The starting design was an antibody Fv modelled against the copper chaperone PCu(A)C from Thermus islandicus, with its heavy chain (HC) making most of the contact and its light chain (LC) touching more lightly. All structures and binding outcomes here were predicted by computer, not measured.

Target sequence: MLLTLGALVWAHGNPSDHAHGPSEGALQAEGLWVRYLAGDTAALFGTLFNPGPAPVRILGLRSSVAVKVELHRTRLDPDTGVARMEPVEAYSLAPGARLELRPGGYHIMLMGLKRPLKPGEEVQVEVLLEGGKSLRLSAPVRPAP

Starting design: VH: QVQLLESGAVLARPGTSVKISCKASGFTLDDYIMHWVKQRPGQGLEWIGGNFIFLLGAMYDPKFQGRVTITADTSTSTVFMELSSLRSEDTAVYYCARQDLTGFDYWGQGTLVTVSS VL: DIQMTQSPSSLSASVGDRVTITCKASQDIYNSLSWYQQKPEKAPKSLIYYGNKLEDGVPSRFSGSGSGTDYTLTISSLQPEDFATYYCLQSLSNTLTFGGGTKVEIK

In silico complex, binder last:
């Protein structure tokens, strides 16, 4: 069958506290980390992955540590070749797709931090999904460079 | 020693563009957000935009988003601001500033741009 | 966006006076506020960051206070070098906003 290789690629063995929860198989995260940028702003990076057979649509984000949490992207302006940052209101991951959160690409902005973030502290981000579902991500703050 | 050194004063005609620079020394640009601030004669400070150097992109005040471009060249440790379609109300001093924590802790000396009508 | 209303726009004071300057935000800004001093034909100088933290080298007569939407800069005993224009800046979001400024003049 044409799909056998795809099934083998997305197998996961990472045990979570809620391996059988309704939203746990809809979106997964790998290699998450937070960098404190400057000002009252930090960014979350890593990989989001849809291992399931149906599309997953991200509608929003929130966190108790920040006033505003948004998915942003850096894009080249086709006229000038200059990189601009812009918010992304919604993002869909097709079955088996992944979203790389990287400097210069897509990233999750934590804006208006309510307190300084400490290196090694785990930051919780709730991902709001279509259909009223949500997923909680946990990402450690990396030390300052 | 941290220093921000801006390019020299500019005299420009309406409808043209200007690009000014801010050379940073004493720190690595990648670790900071670099801002541009406008001040018209006898007027207050107005935020134009900021370059999130580590994110390789910039954000702008909506009032400027169609006419201003903020870029950086980390190999020369320089931040740029280009303002197009110049008008008389663009006559101002333009400051670059470094953001550390919540404050703009270092500022350039300012660049006077004069748009003669 | 977040609007900042700074008052008064100007004031006259004598050396030794206590001076207060206020900034009001259109929404809670969670101490994401800084204060700047600017003298004529000079770049602004940072005084206070994170609502109430004094920058290195700034005299202790300067202090910041407040929370939520309401923030205050206080100069406890005005000195001759303090005659200047003062600005607040909110940095809660990635679109920053200065207050309108307060010119402190000699009486």
């Amino acid at each position: 069958m044409l799909l056998t290789l795809g099934a083998l690629v997305w197998a996961h063995g990472n045990p979570s506290d809620h391996a059988h929860g309704p939203s746990e198989g809809a979106l997964q995260a790998e290699g998450l980390w937070v960098r404190y940028l400057a000002g009252d702003t930090a960014a979350l990076f890593g990989t989001l992955f849809n291992p399931g057979p149906a599309p997953v649509r991200i509608l929003g984000l929130r966190s108790s540590v920040a006033v505003k949490v948004e998915l942003h992207r850096t894009r080249l302006d086709p006229d000038t070749g200059v990189a601009r940052m812009e918010p992304v209101e919604a993002y869909s991951l097709a079955p088996g797709a992944r979203l790389e959160l990287r400097p210069g690409g897509y990233h999750i902005m934590l804006m208006g931090l309510k307190r300084p973030l400490k290196p090694g502290e785990e930051v919780q981000v709730e991902v709001l999904l279509e259909g009223g579902k949500s997923l909680r991500l946990s990402a450690p703050v990396r030390p300052a460079p | 020693q941290v220093q921000l050194l801006e390019s020299g004063a500019v005299l420009a005609r309406p409808g043209t563009s200007v690009k000014i620079s801010c050379k940073a020394s004493g720190f690595t640009l990648d670790d900071y957000i670099m801002h541009w601030v406008k001040q018209r004669p006898g007027q207050g400070l107005e935020w134009i935009g900021g370059n999130f150097i580590f994110l390789l992109g910039a954000m702008y005040d909506p009032k400027f988003q169609g006419r201003v471009t903020i870029t950086a060249d980390t190999s020369t440790s320089t931040v740029f601001m280009e303002l197009s379609s110049l008008r008389s109300e663009d006559t101002a001093v333009y400051y670059c500033a470094r953001q550390d924590l919540t404050g703009f802790d270092y500022w350039g000396q300012g660049t006077l741009v004069t748009v003669s009508s | 966006d977040i609007q900042m209303t700074q008052s008064p726009s100007s004031l006259s004071a004598s050396v030794g006076d206590r001076v207060t300057i206020t900034c009001k935000a259109s929404q809670d800004i969670y101490n994401s506020l800084s204060w700047y001093q600017q003298k004529p034909e000079k770049a602004p100088k940072s005084l206070i960051y994170y609502g109430n933290k004094l920058e290195d080298g700034v005299p202790s007569r300067f202090s910041g206070s407040g929370s939520g939407t309401d923030y205050t800069l206080t100069i406890s005993s005005l000195q001759p070098e303090d005659f200047a224009t003062y600005y607040c800046l909110q940095s809660l979001s990635n679109t920053l906003t200065f207050g309108g400024g307060t010119k402190v003049e000699i009486k």

Residues are numbered sequentially along each chain, not by an antibody scheme. In CDR-H2, HC F54 lay against the target's W33, R35, L37, F45 and P103. HC L55 packed against the target's L37, F45, M85, H107 and M109, while its backbone hydrogen-bonded to T74 and G104. HC D31 formed a salt bridge with the target's R35, and CDR-H3 and LC S32 met the target loop carrying G39 and D40.

The first variant, HC L56->F + HC G57->K + LC Y30->V, ranked far lower than the start. HC L56 had rested on the target's G104, HC G57 had grazed T74, A83 and M85, and LC Y30 had covered V67. The variant could not be placed reliably on the target. A long lysine may not fit where glycine sat, but any of the changes could have contributed.

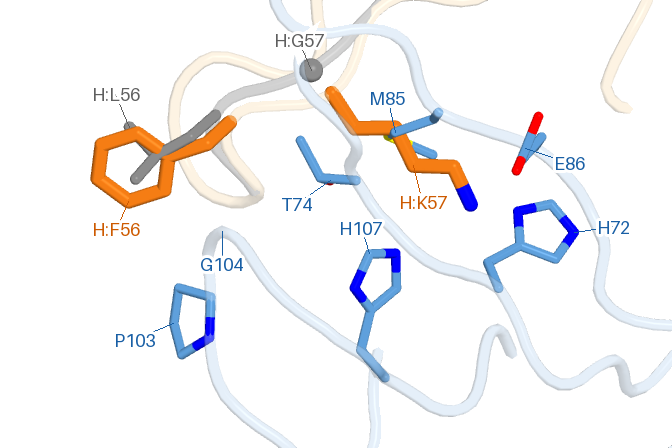
HC L56->F + HC G57->K laid onto the earlier pose near target T74, M85 and G104, with old side chains gray, new ones orange and target residues blue. Dashes in these pictures mark polar contacts in a single prediction; the description keeps to bonds found in a majority of the models.

HC L55->F + LC Y30->K + LC Y50->D was predicted to weaken binding greatly, and gave no trustworthy pose. A rigid ring may have crowded the largely nonpolar pocket that held HC L55. The LC changes also removed the ring from the target's V67 and put an acid near its D40, so the cause stayed open.

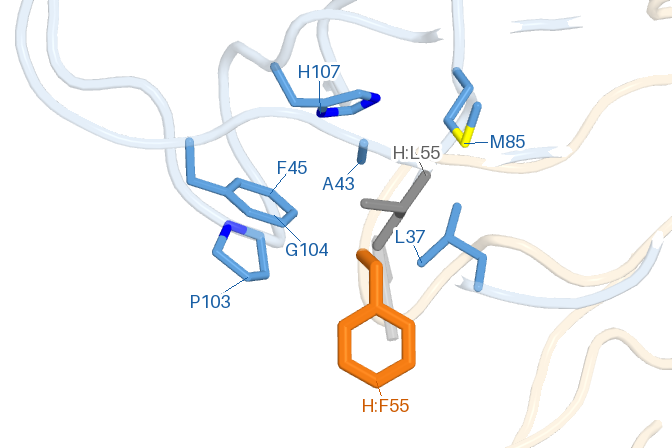
HC L55->F laid onto the earlier pose among target L37, F45, M85 and H107.

With HC L55->Q + LC L92->R + LC N94->D, computed binding went down sharply. No dependable pose emerged. Glutamine brought a polar amide to the leucine's pocket, and arginine replaced a nonpolar contact with the target's V67, both plausible costs. LC N94 had only brushed the target's H72 and M111.

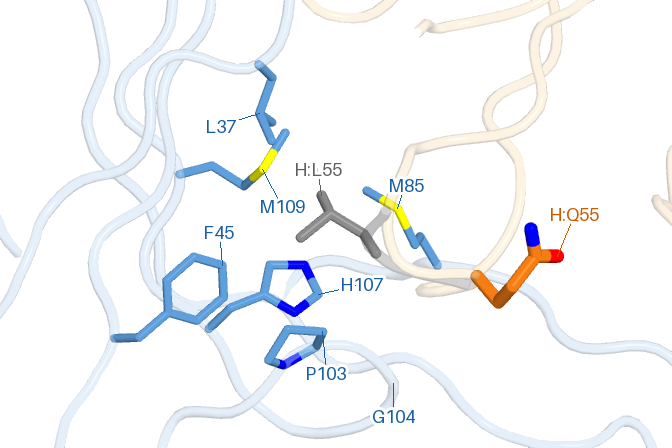
HC L55->Q laid onto the earlier pose beside target L37, F45, M85 and M109.

Predicted affinity fell steeply for HC L55->T + LC L92->H, whose placement was also uncertain. Threonine is shorter and more polar than leucine and probably filled the pocket poorly, though the histidine replacing the leucine beside the target's V67 may have shared the blame.

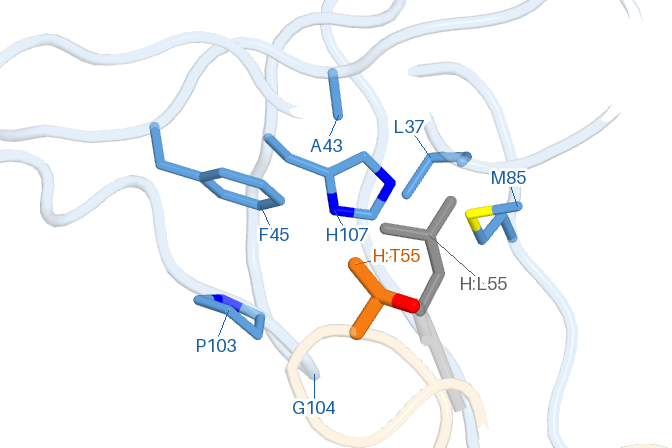
HC L55->T with target L37, F45, M85 and H107.

HC L55->N + LC S32->D + LC N94->Y ranked far lower, again without a reliable pose. Asparagine is close to leucine in size, but its amide needs hydrogen-bond partners that nonpolar side chains cannot offer. LC S32 had hydrogen-bonded to the target's D40, so an aspartate there may have added charge repulsion.

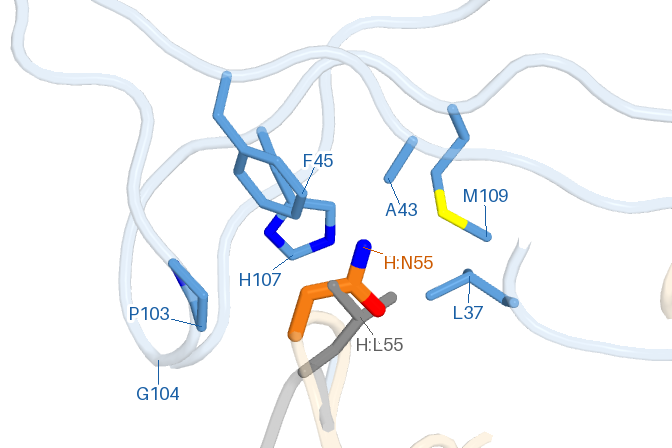
HC L55->N laid onto the earlier pose near target L37, F45, H107 and M109.

The modelled interface deteriorated badly with HC F54->E alone. The ring had spanned the target's W33, R35, L37, F45 and P103, and with glutamate the Fv found no convincing position. Any attraction to the target's R35 apparently could not repay the loss of a broad nonpolar surface.

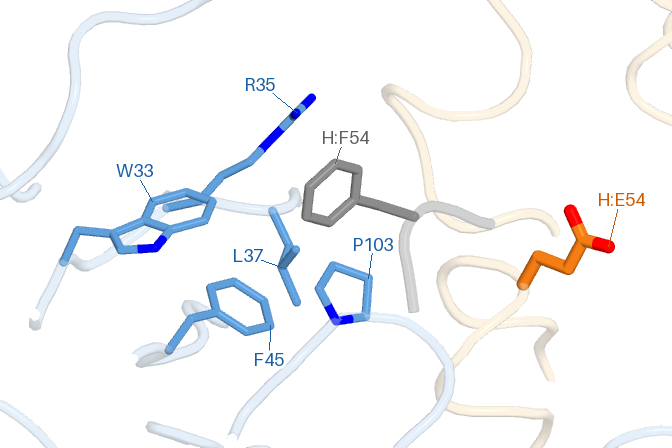
HC F54->E laid onto the earlier pose against target W33, R35, L37, F45 and P103.

LC S32->R was predicted to strengthen binding greatly and became the current lead. Serine in this CDR-L1 position had simply hydrogen-bonded to the target's D40. Arginine formed a salt bridge with it, packed against G112 and hydrogen-bonded to the backbone of G112 and L113. Its length and its charged, hydrogen-donating tip probably let it engage both target loops at once.

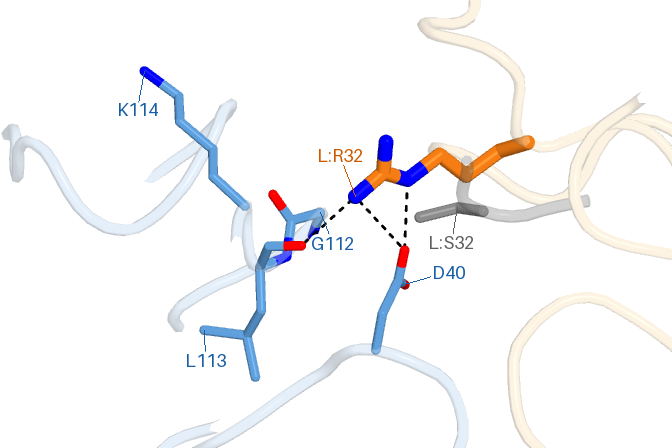
LC S32->R with target D40, G112, L113 and K114.

For LC R32->Y, predicted affinity fell a long way. The arginine's contacts vanished and the Fv adopted a different pose, with tyrosine against the target's Y36 and hydrogen-bonded to the backbone of L117. This suggested that bulk alone could not stand in for arginine, which was kept.

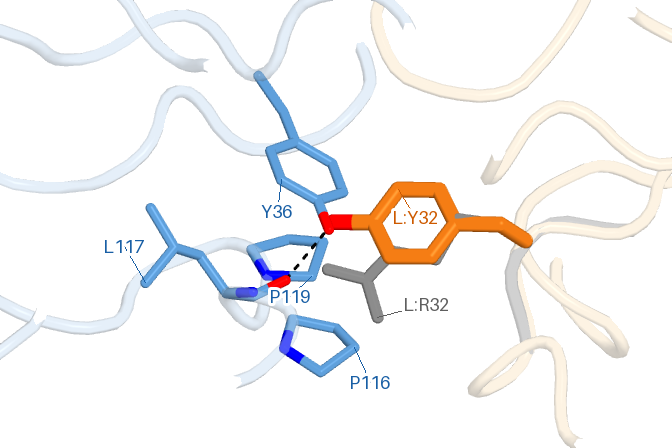
LC R32->Y near target Y36, P116 and L117, with the old binder laid onto the new pose.

HC F52->Y + HC L56->R ranked higher and was carried forward as the current lead. Tyrosine lay on the target's M85 and M109 just as phenylalanine had, and arginine touched G104 just as leucine had. Both changes made CDR-H2 more polar while preserving its packing, but the contacts did not explain the gain or show which change supplied it.

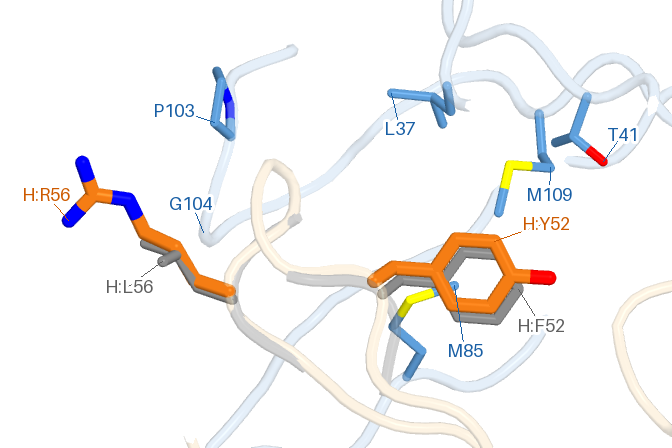
HC F52->Y + HC L56->R with target M85, P103, G104 and M109.

The modelled interface improved with HC Q99->Y + HC T102->S + LC N94->T, and all these changes entered the current lead. In CDR-H3, HC Q99 had touched the target's G39, whereas tyrosine packed against A38 and D40 and hydrogen-bonded to D40. HC T102 had by then only grazed that aspartate, but serine bonded to it through its backbone. LC T94 gave up the asparagine's hydrogen bond to the target's H72.

Elsewhere, HC Y32 gained a backbone hydrogen bond with the target's L37, HC D100 bonded to the backbone of G39, and HC I33 reached T41. HC L55 lost touch with the target's M109, and the target's D40 lost its salt bridge with LC R32 and a hydrogen bond from LC Y50. A closer HC fit along this stretch probably outweighed those losses, although no single change could be credited.

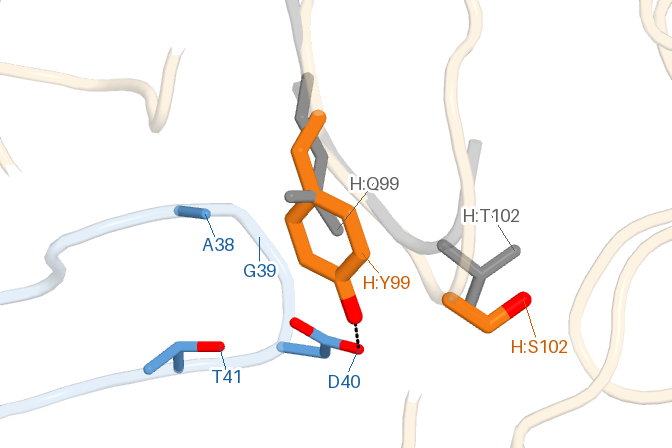
HC Q99->Y + HC T102->S with target A38, G39, D40 and T41.

Computed binding went down with HC D30->G + HC Y52->F + HC L55->T. Glycine lost the backbone hydrogen bond that HC D30 had made to the target's R35, while phenylalanine kept the methionine contacts. This time a pose with HC T55 held, showing it against the target's M85 and H107 but no longer on L37 or F45. That supported the idea of an underfilled pocket, though the bond between HC Y32 and the target's L37 also disappeared.

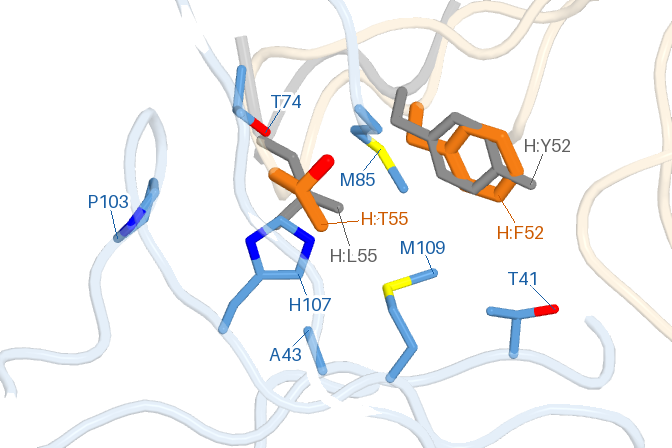
HC L55->T + HC Y52->F with target T74, M85, H107 and M109.

LC Y50->F left predicted affinity about the same, and the current lead stayed. Either ring in this CDR-L2 position packed against the target's D40, so the hydroxyl appeared dispensable in this design.

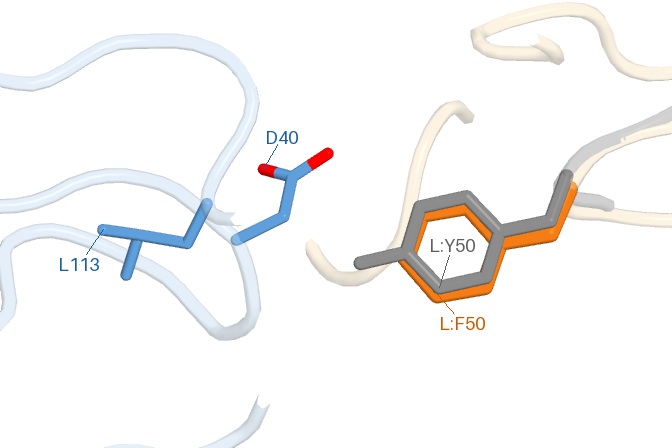
LC Y50->F beside target D40 and L113.

HC F54->Q + LC Y50->I ranked lower. Glutamine still touched the target's R35 and L37 but not W33, F45 or P103, and isoleucine made no lasting contact. HC D30 and HC D31 also lost their bonds to the target's R35, and HC Y32 its bond to L37. Losing the HC ring may have loosened neighbouring CDR-H1, although the LC change was not separately tested.

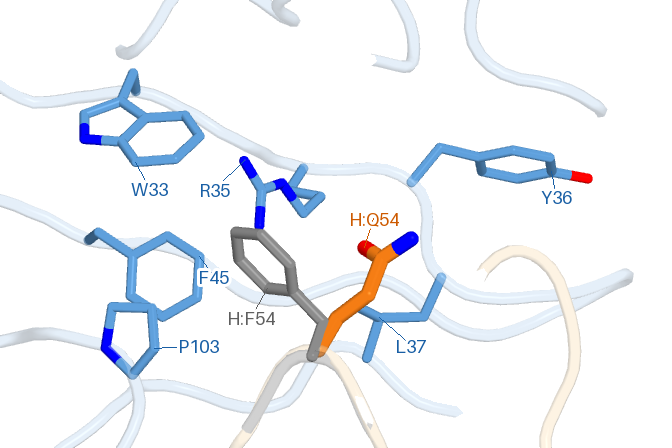
HC F54->Q with target W33, R35, L37, F45 and P103.

HC G57->A + HC D100->L was predicted to weaken binding severely. Alanine pressed on the target's A83 and M85, which glycine had only skimmed. HC D100 had hydrogen-bonded to the backbone of the target's G39 and D40, whereas leucine scarcely reached G39, and several CDR-H1 contacts went too. Either crowding in CDR-H2 or loss of the polar network in CDR-H3 could have been responsible.

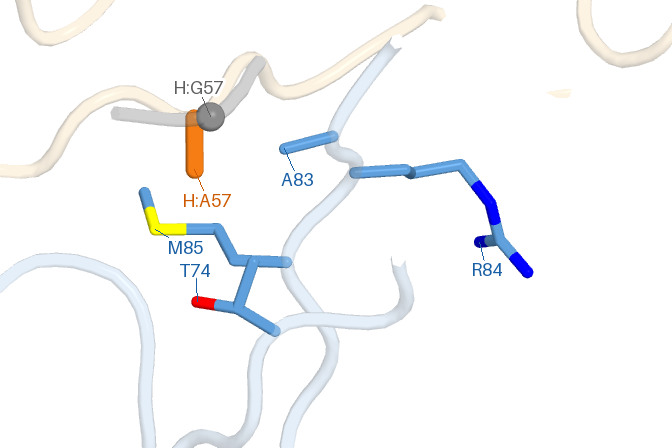
HC G57->A beside target T74, A83, R84 and M85.

With HC F54->L + HC G57->V + LC Y50->R, the modelled interface deteriorated sharply. Leucine, like glutamine, reached only the target's R35 and L37. Valine added packing on T74, A83, R84 and M85, and arginine formed a salt bridge with D40 and a hydrogen bond to the backbone of L113. Yet CDR-H1 again lost its bonds to the target's R35 and L37. New contacts need not help, perhaps because they can shift the loops that were already well placed.

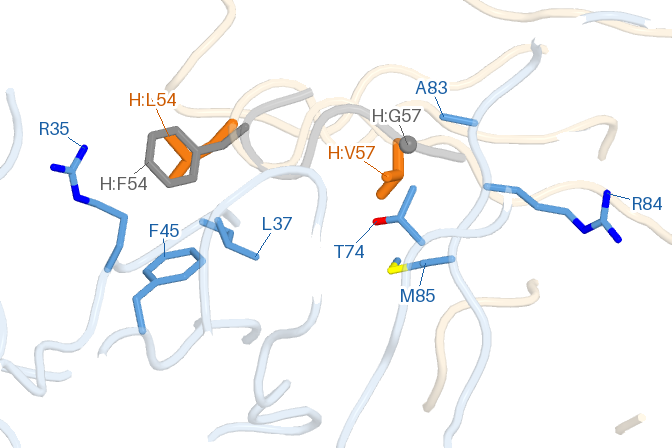
HC F54->L + HC G57->V with target R35, L37, F45, A83 and M85.

Predicted affinity fell for HC Y52->F + HC S102->T. Phenylalanine still covered the target's M85 and M109, but threonine lost the serine's backbone hydrogen bond to D40. HC Y32, I33 and Y99 also lost contacts with the target's L37, T41 and A38, respectively. The salt bridge from LC R32 to the target's D40 returned, as in several other lower-ranked variants, so it was not sufficient in itself.

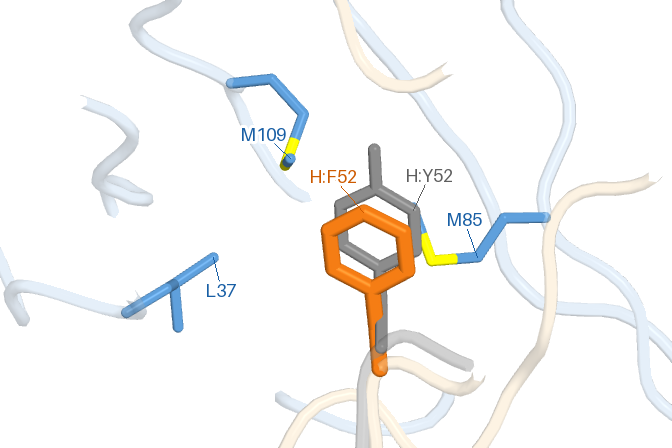
HC Y52->F with target L37, M85 and M109.

The best design overall therefore carried HC F52->Y + HC L56->R + HC Q99->Y + HC T102->S + LC S32->R + LC N94->T. It ranked far higher than the start, and its interface was predicted with confidence.

Final design: VH: QVQLLESGAVLARPGTSVKISCKASGFTLDDYIMHWVKQRPGQGLEWIGGNYIFLRGAMYDPKFQGRVTITADTSTSTVFMELSSLRSEDTAVYYCARYDLSGFDYWGQGTLVTVSS VL: DIQMTQSPSSLSASVGDRVTITCKASQDIYNRLSWYQQKPEKAPKSLIYYGNKLEDGVPSRFSGSGSGTDYTLTISSLQPEDFATYYCLQSLSTTLTFGGGTKVEIK

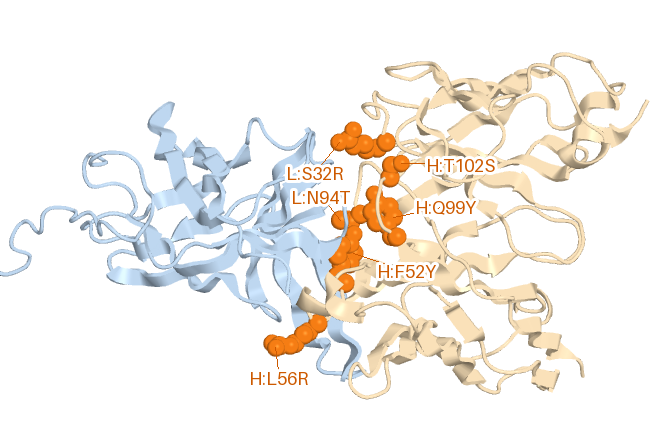
The whole final complex, with the target pale blue, the binder pale orange and side chains that differ from the start as orange spheres.

On this target, the predictions favored a nonpolar core in CDR-H2, with phenylalanine at HC 54 across the target's W33, L37, F45 and P103, and leucine at HC 55 reaching L37, F45, M85 and H107. An aromatic ring at HC 52, apparently best as tyrosine, covered the target's methionines, and glycine looked safest at HC 57. The evidence for HC 52, 55 and 57 came only from combined changes.

Around that core, the predictions favored polar partners for the target's loops. The clearest was arginine at LC 32, which in the best design bonded to the backbone of the target's G112 and L113. HC Y99, D100 and S102 together held the target's A38 to D40, while LC 50 accepted tyrosine or phenylalanine. The predictions argued against replacing HC F54 or L55, adding a side chain at HC 57, putting tyrosine at LC 32, or gaining contacts at the expense of CDR-H1's bonds to the target's R35 and L37.